The starting design was a 63-residue minibinder that laid its β-strands against the strands of an N-acetyltransferase from Bacillota, with one loop reaching further along the surface.

Target sequence (possibly one domain of the protein): MKNPSVTIGGWKPHSNINTSIEVLNEYIESDERWAVELKDTGKVIGSIRVYPDNNRGKLFAKTINYVLSEDYWGNGYMTEAVKRIIEYLFEELNIDLLSAFHYPNNDQSKKVLEKCGFEYEITIEQGSTRYDGQVFDAVCYSILNSDYFQNKLL

Starting binder: MLFKTLESDKGIVVDVFIDKDEDDGNPYYSLFIFFPPPEGAEFREAKTIEELREVLAEFGLSL

Predicted starting complex, target first:
Amino acid sequence: MKNPSVTIGGWKPHSNINTSIEVLNEYIESDERWAVELKDTGKVIGSIRVYPDNNRGKLFAKTINYVLSEDYWGNGYMTEAVKRIIEYLFEELNIDLLSAFHYPNNDQSKKVLEKCGFEYEITIEQGSTRYDGQVFDAVCYSILNSDYFQNKLL
Amino acid sequence: MLFKTLESDKGIVVDVFIDKDEDDGNPYYSLFIFFPPPEGAEFREAKTIEELREVLAEFGLSL
Repeated sequence: MKNPSVTIGGWKPHSNINTSIEVLNEYIESDERWAVELKDTGKVIGSIRVYPDNNRGKLFAKTINYVLSEDYWGNGYMTEAVKRIIEYLFEELNIDLLSAFHYPNNDQSKKVLEKCGFEYEITIEQGSTRYDGQVFDAVCYSILNSDYFQNKLL
Repeated sequence: MLFKTLESDKGIVVDVFIDKDEDDGNPYYSLFIFFPPPEGAEFREAKTIEELREVLAEFGLSL
């Protein structure tokens, strides 16, 4: 990004924002979450979560999930923010693989993933259960460590 | 600004941020709701503390 429009502020589970939050964060210590803030106003417009991908055997793999306020769709904000998290994950944490998925009708998530260099991997039939009990196919994407660094050289 | 982070006994995590409405300057709340992996995430707004309590109650949470 030549002129970033958003900032990413981390409040990792270990942040000392609230004592009861600290107890709950110990319970989910493998997760990390970040706020996406508009640079100009400081408004938090979205959030990013990263958690372990335990479906990859011996690989050091993570899954990324994110949500953006609908009022701010179509401006490239989440793409900008996700790219910075991807950089952190591969360059600082040296993960082997980053995965993501979306439901079949989630065009916004699909666009973000594609712009961030994710490649389609597989659709898992009935692979995702929503909170209300509905079951959907999971459209899965990934970035390999080698592909990340190869593309960075371009 | 982060107002509060809550987690339900079912593993739903909600981060609540407080901000100001640009039109009237009143506070409002933005909720970023993460369901247990591998489920998705959702966004909600609440214009008052009473609305915030109602939205949180949908997920089994209270302030």

The binder's F32 sat centrally, against target V44, I45, G46, S47 and V67. Its F17 covered target W11, A35 and V44, its D15 formed a salt bridge with target R33, and its loop at 35–40 made backbone hydrogen bonds to target R49, N65 and Y103.

All structures and outcomes here are model predictions, and experiments might disagree. Every mutation was made in the binder and judged against the baseline, meaning the best design so far.

The K4M+T5Y+F32Q variant, modelled with the target, was seemingly a far weaker binder. It had no reliable pose to inspect. Binder K4 and T5 had contributed little contact, so the likeliest cause was replacing the central F32 ring with a polar amide over a largely nonpolar patch.

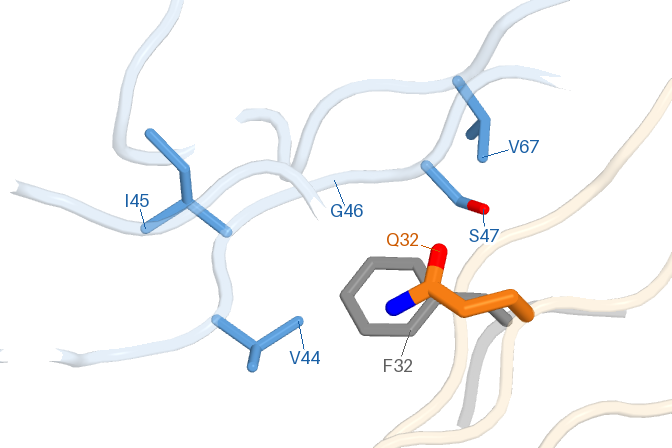
F32Q beside target V44, I45, G46, S47 and V67, with the old side chain in gray, the new one in orange and target residues in blue. Here and below, any dashes link polar atoms that lie close in one sampled model; a bond that most other predictions lack is treated as absent in the text.

Variant F17G+G40T+F43M behaved as a severely compromised binder in the prediction. Binder T40 gained contact with target F101, and M43 with target V67. Glycine at 17, however, gave up target A35 and V44 and only grazed W11. Losing that ring, and putting a flexible residue in a strand, probably outweighed the gains.

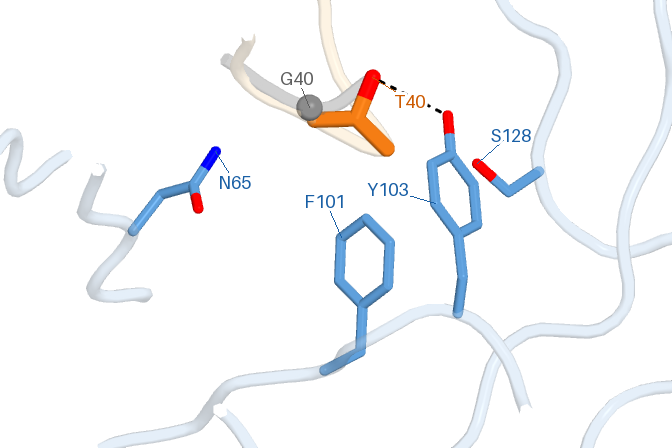
G40T with target N65, F101, Y103 and S128.

D15Q+F17E+F43V was built from the starting design and was predicted to be much the weaker binder. No dependable pose emerged. It removed the charge paired with target R33, put an acid beside target A35 and V44, and shrank the side chain at target S69. Any of these could have contributed.

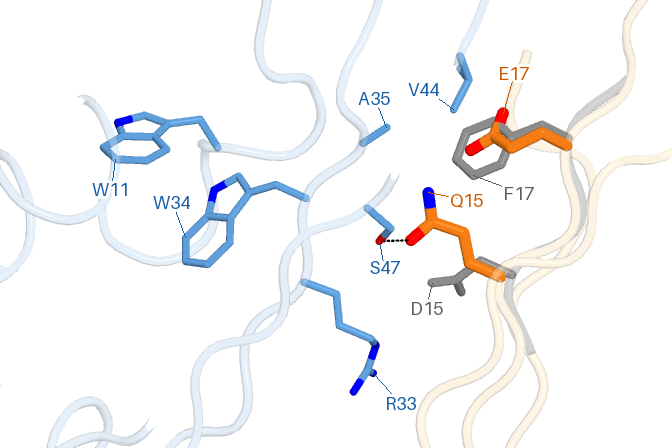
D15Q and F17E with target W11, R33, W34, A35, V44 and S47.

Owing to F32S+F35Y+E39R, the modelled complex weakened. Binder S32 hydrogen-bonded to target S47 but left the broad patch that phenylalanine had covered, and binder F43 took up part of it. Y35 and R39 lost their backbone hydrogen bonds to target R49 and N65, so both the core and the loop had changed.

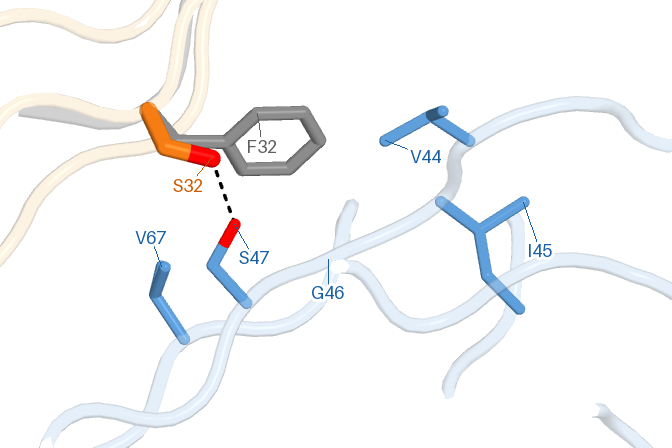
F32S with target V44, I45, G46, S47 and V67.

The I12K+S30A variant appeared to be a weaker binder when modelled. Binder position 12 had no persistent target contact before or after, and position 30 lost only a faint touch on target V44. The contacts did not explain the result.

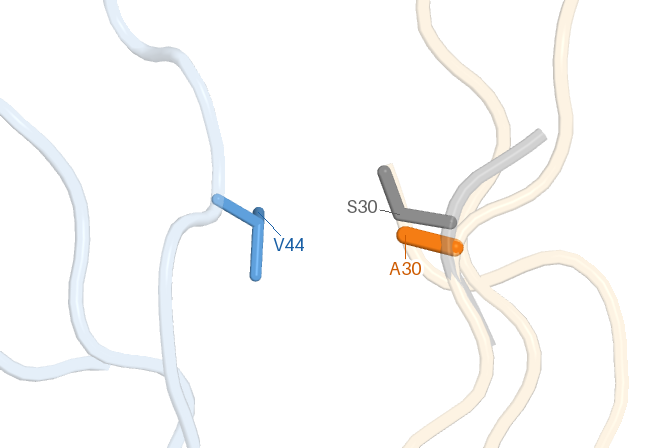
S30A beside target V44.

Variant K4I+F17V behaved as a poorer binder in the model. Position 4 stayed out of contact, while valine at 17 kept target V44 but no longer reached W11 or A35. The pose shifted, and binder F35 lost its backbone bond to target R49. A small hydrophobic side chain apparently could not stand in for the ring.

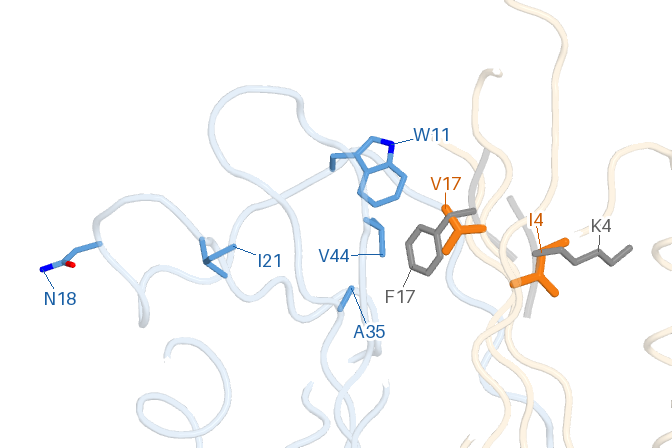
F17V and K4I with target W11, N18, I21, A35 and V44.

T5V+V13A+D15V, also built from the starting design, was computed to bind far more weakly. The model could not place it with confidence. Binder T5 and V13 had only brushed target R33, whereas D15 had paired with its positive charge, making the loss of the acid the main suspect.

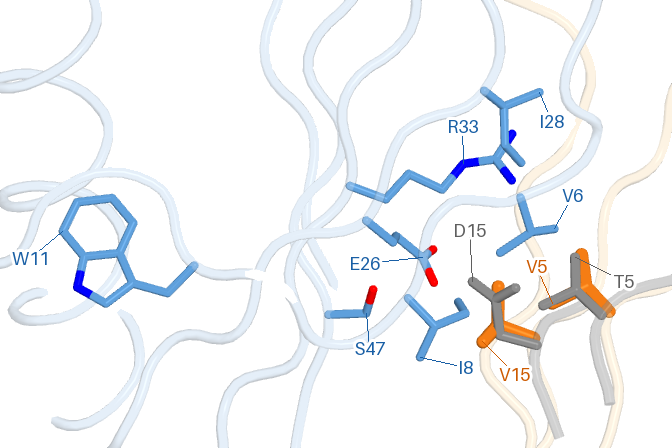
D15V and T5V with target V6, I8, W11, E26, I28, R33 and S47.

With D15N+P37A, the predicted complex weakened. Neutral N15 hydrogen-bonded to target S47, and binder E7 took over the salt bridge to R33. Alanine at 37, which unlike proline has a backbone NH, formed a backbone bond to target Y51. But it left target R49, and binder F35 lost its bond to that arginine. The replacement contacts apparently did not compensate.

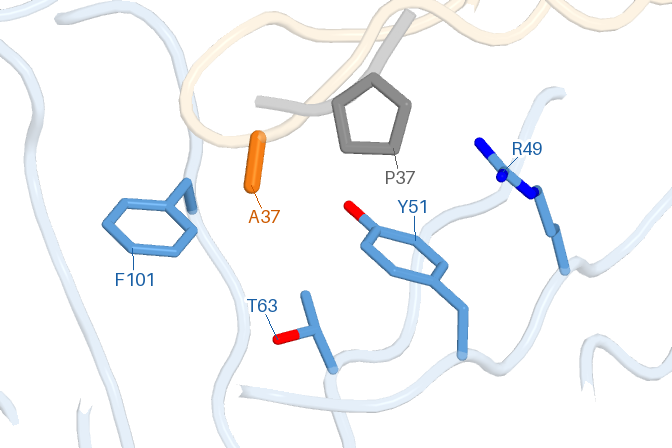
P37A with target R49, Y51, T63 and F101.

The D19N+F43Y variant, modelled with the target, was seemingly a stronger binder and became the baseline. Binder D19 had only skimmed target K43 and V44. Asparagine settled against both and hydrogen-bonded to the V44 backbone, plausibly because its amide can donate a hydrogen bond where aspartate cannot. Binder E22 also gained a salt bridge to target K43. Y43 met target S69 as phenylalanine had, so the visible gains centred on N19, though the two mutations were not separated.

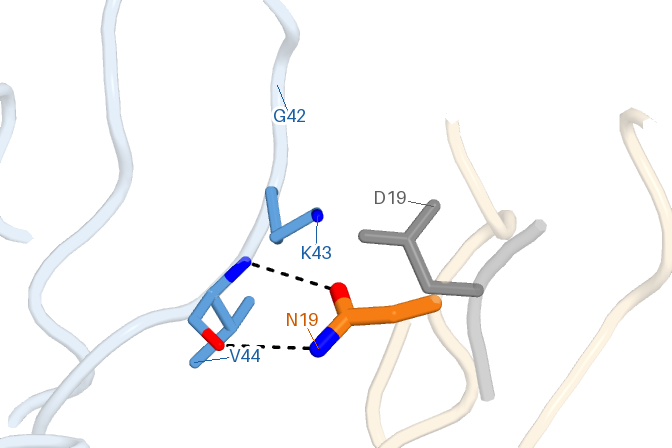
D19N with target G42, K43 and V44.

Variant F32Y+E39L behaved as a badly compromised binder in the prediction. Binder Y32 kept the central contacts and added hydrogen bonds to the backbone of target V44 and G46. L39 lost the glutamate's bond to the target Y131 backbone. Binder N19 also loosened from target V44, and F35 and P37 from target R49. Fitting in the hydroxyl may have displaced its neighbours, or the loop may have needed a polar tip.

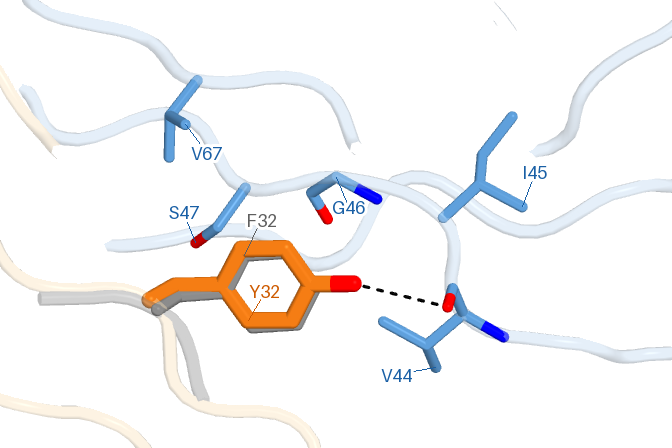
F32Y with target V44, I45, G46, S47 and V67.

N19M+Y28R was built from the D19N+F43Y baseline and was the weaker binder by prediction. Methionine still touched target K43 but had no amide to bond with the V44 backbone. Binder R28 lost tyrosine's light contact with target K43, and the salt bridge from binder E22 disappeared. An added positive charge near that lysine may also have hurt.

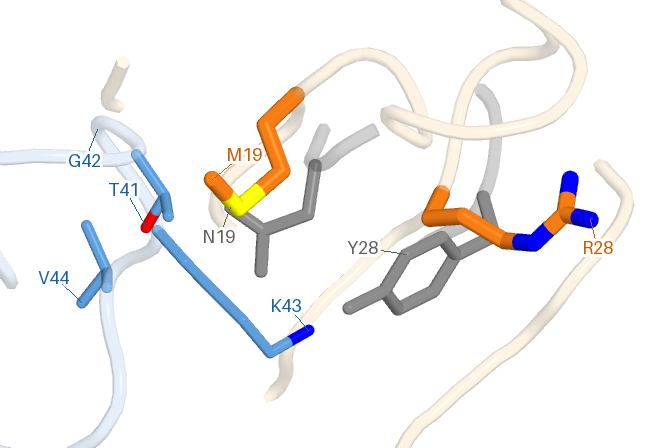
N19M and Y28R with target T41, G42, K43 and V44.

Owing to D15Q+Y43F, the modelled complex weakened greatly, leaving no trustworthy pose. Y43F merely restored the phenylalanine of the starting design, which had a well-defined interface. That pointed to D15Q: glutamine is polar, but it cannot form a salt bridge with target R33.

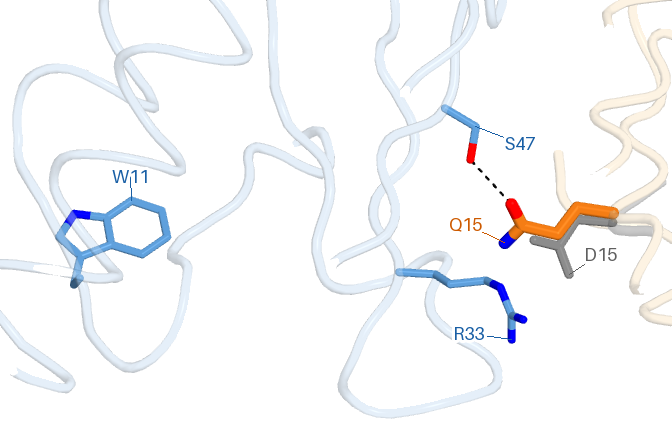
D15Q with target W11, R33 and S47.

The F17Y+S30A+E39Q variant appeared to be a stronger binder when modelled, and all three mutations were carried forward into the baseline. Binder Y17 kept a ring against target A35 and V44, and A30 remained marginal. Q39 preserved the glutamate's contacts, including the bond to the target Y131 backbone, suggesting that charge was unnecessary there. Binder P38 gained a backbone bond to target S128, and E22 rested against target T41. No single mutation could be credited, and S30A had earlier been part of a losing design.

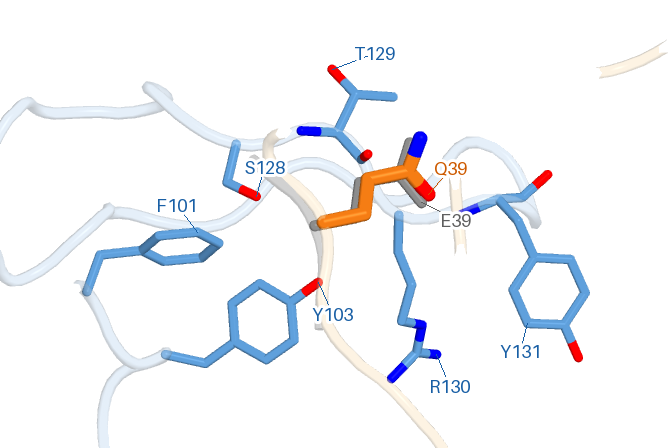
E39Q with target F101, Y103, S128, T129, R130 and Y131.

Variant Y17E+N19Q+A41V behaved as a much poorer binder in the model. Binder Q19 kept the bond to the target V44 backbone, and V41 added target Y66 to its contact with V67. E17 lost target A35, however, and binder P38 lost its bond to target S128. Exchanging the ring for a charge fitted the earlier losses at 17, although the bulkier valine may have disturbed the adjoining loop.

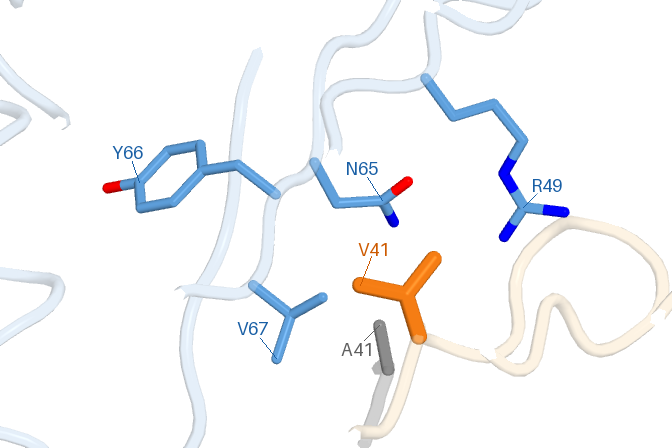
A41V with target R49, N65, Y66 and V67.

N19Q+Q39D+Y43F was built from the same baseline and was predicted to be the weaker binder. Binder Q19 and F43 retained the main contacts at their positions. The shorter D39 hydrogen-bonded to target S128 but no longer reached T129, R130 or Y131, while binder P38 lost its own bond to S128. Lost reach at 39 was the most visible explanation.

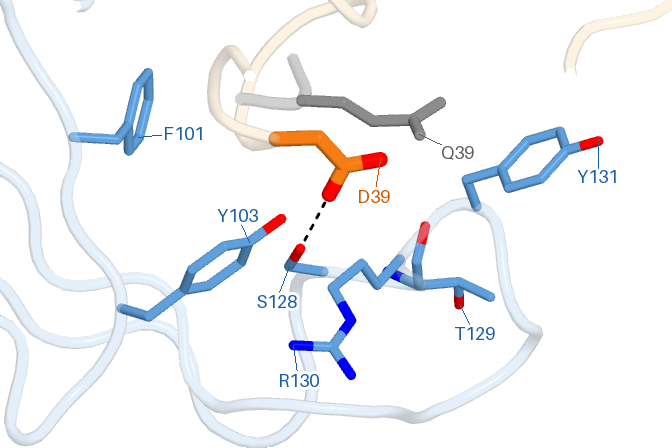
Q39D with target F101, Y103, S128, T129, R130 and Y131.

With F32L+F34M+Y43F, the computed complex weakened. Binder L32 picked up target A35 but lost I45 and V67, and binder F43 spread onto the vacated surface. M34 lost target S47, and binder Q39 lost its hold on target N65 and T129. Both replacements at 32 and 34 were hydrophobic, so the size and flatness of the rings probably mattered too.

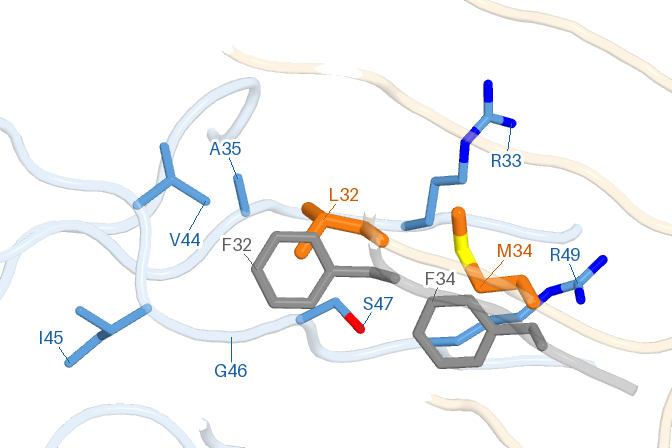
F32L and F34M with target R33, A35, V44, I45, G46, S47 and R49.

The E22K+F34Q variant, modelled with the target, was seemingly a weaker binder. Binder K22 lost the hydrogen bond to target T41 and brought a like charge near target K43. Q34 found a hydrogen bond to target N65 but left R33 and S47. An aromatic ring can lie against arginine side chains, which may be why phenylalanine suited the space between target R33 and R49.

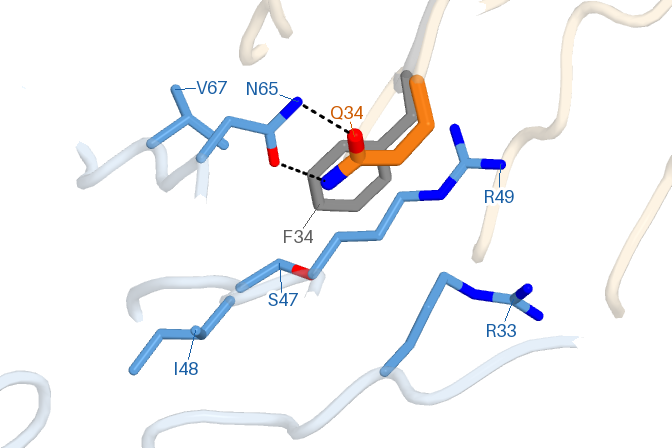
F34Q with target R33, S47, I48, R49, N65 and V67.

Variant V13T+A30V+Y43K behaved as a compromised binder in the prediction. Binder V30 and K43 kept much the same contacts, with target V44 and S69 respectively. T13 gained a hydrogen bond to target R49, but binder F35 lost its backbone bond to that arginine and F34 moved off target R33. The new bond may have competed with the old arrangement.

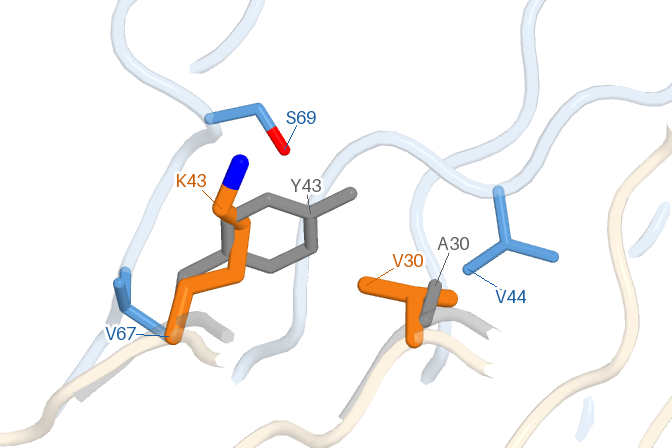
Y43K and A30V with target V44, V67 and S69.

The best design overall was F17Y+D19N+S30A+E39Q+F43Y. It had a confidently modelled interface and was predicted to bind far better than the starting design.

Final binder: MLFKTLESDKGIVVDVYINKDEDDGNPYYALFIFFPPPQGAEYREAKTIEELREVLAEFGLSL

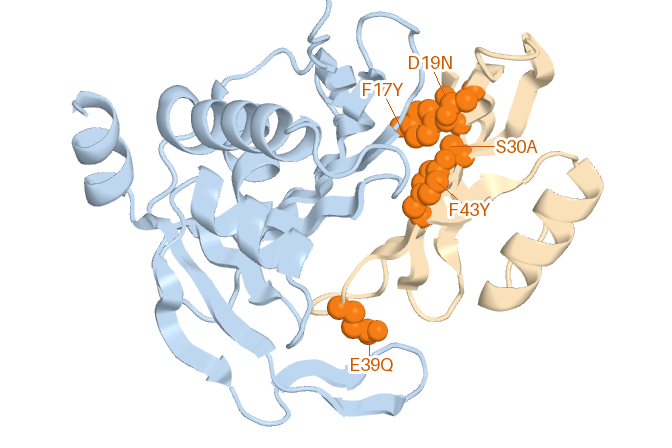
The whole final complex, with the target in pale blue, the binder in pale orange and the side chains that differ from the start as orange spheres.

Taken together, the predictions favored an aromatic core on this target's strands: binder F32 over target V44–S47 and V67, F34 between target R33 and R49, and phenylalanine or tyrosine at 17 over target A35 and V44. Around that core they favored aspartate at binder 15 for target R33, asparagine at 19 for the target V44 backbone, and glutamate at 22 near target T41 and K43. In the loop they favored keeping P37 and G40, with a long polar residue at 39, glutamine in the best design, to reach the target Y131 backbone. Tyrosine at binder 43, beside target S69, accompanied the best designs without showing a distinct contact of its own.

Because mutations always came in groups, these preferences are inferences. The predictions argued against neutralizing binder 15, removing the rings at 17, 32 or 34, adding a hydroxyl at 32, or placing positive charge near target K43. They also favored preserving the backbone bond from binder F35 to target R49, since every design that traded it for new contacts was predicted to bind more weakly.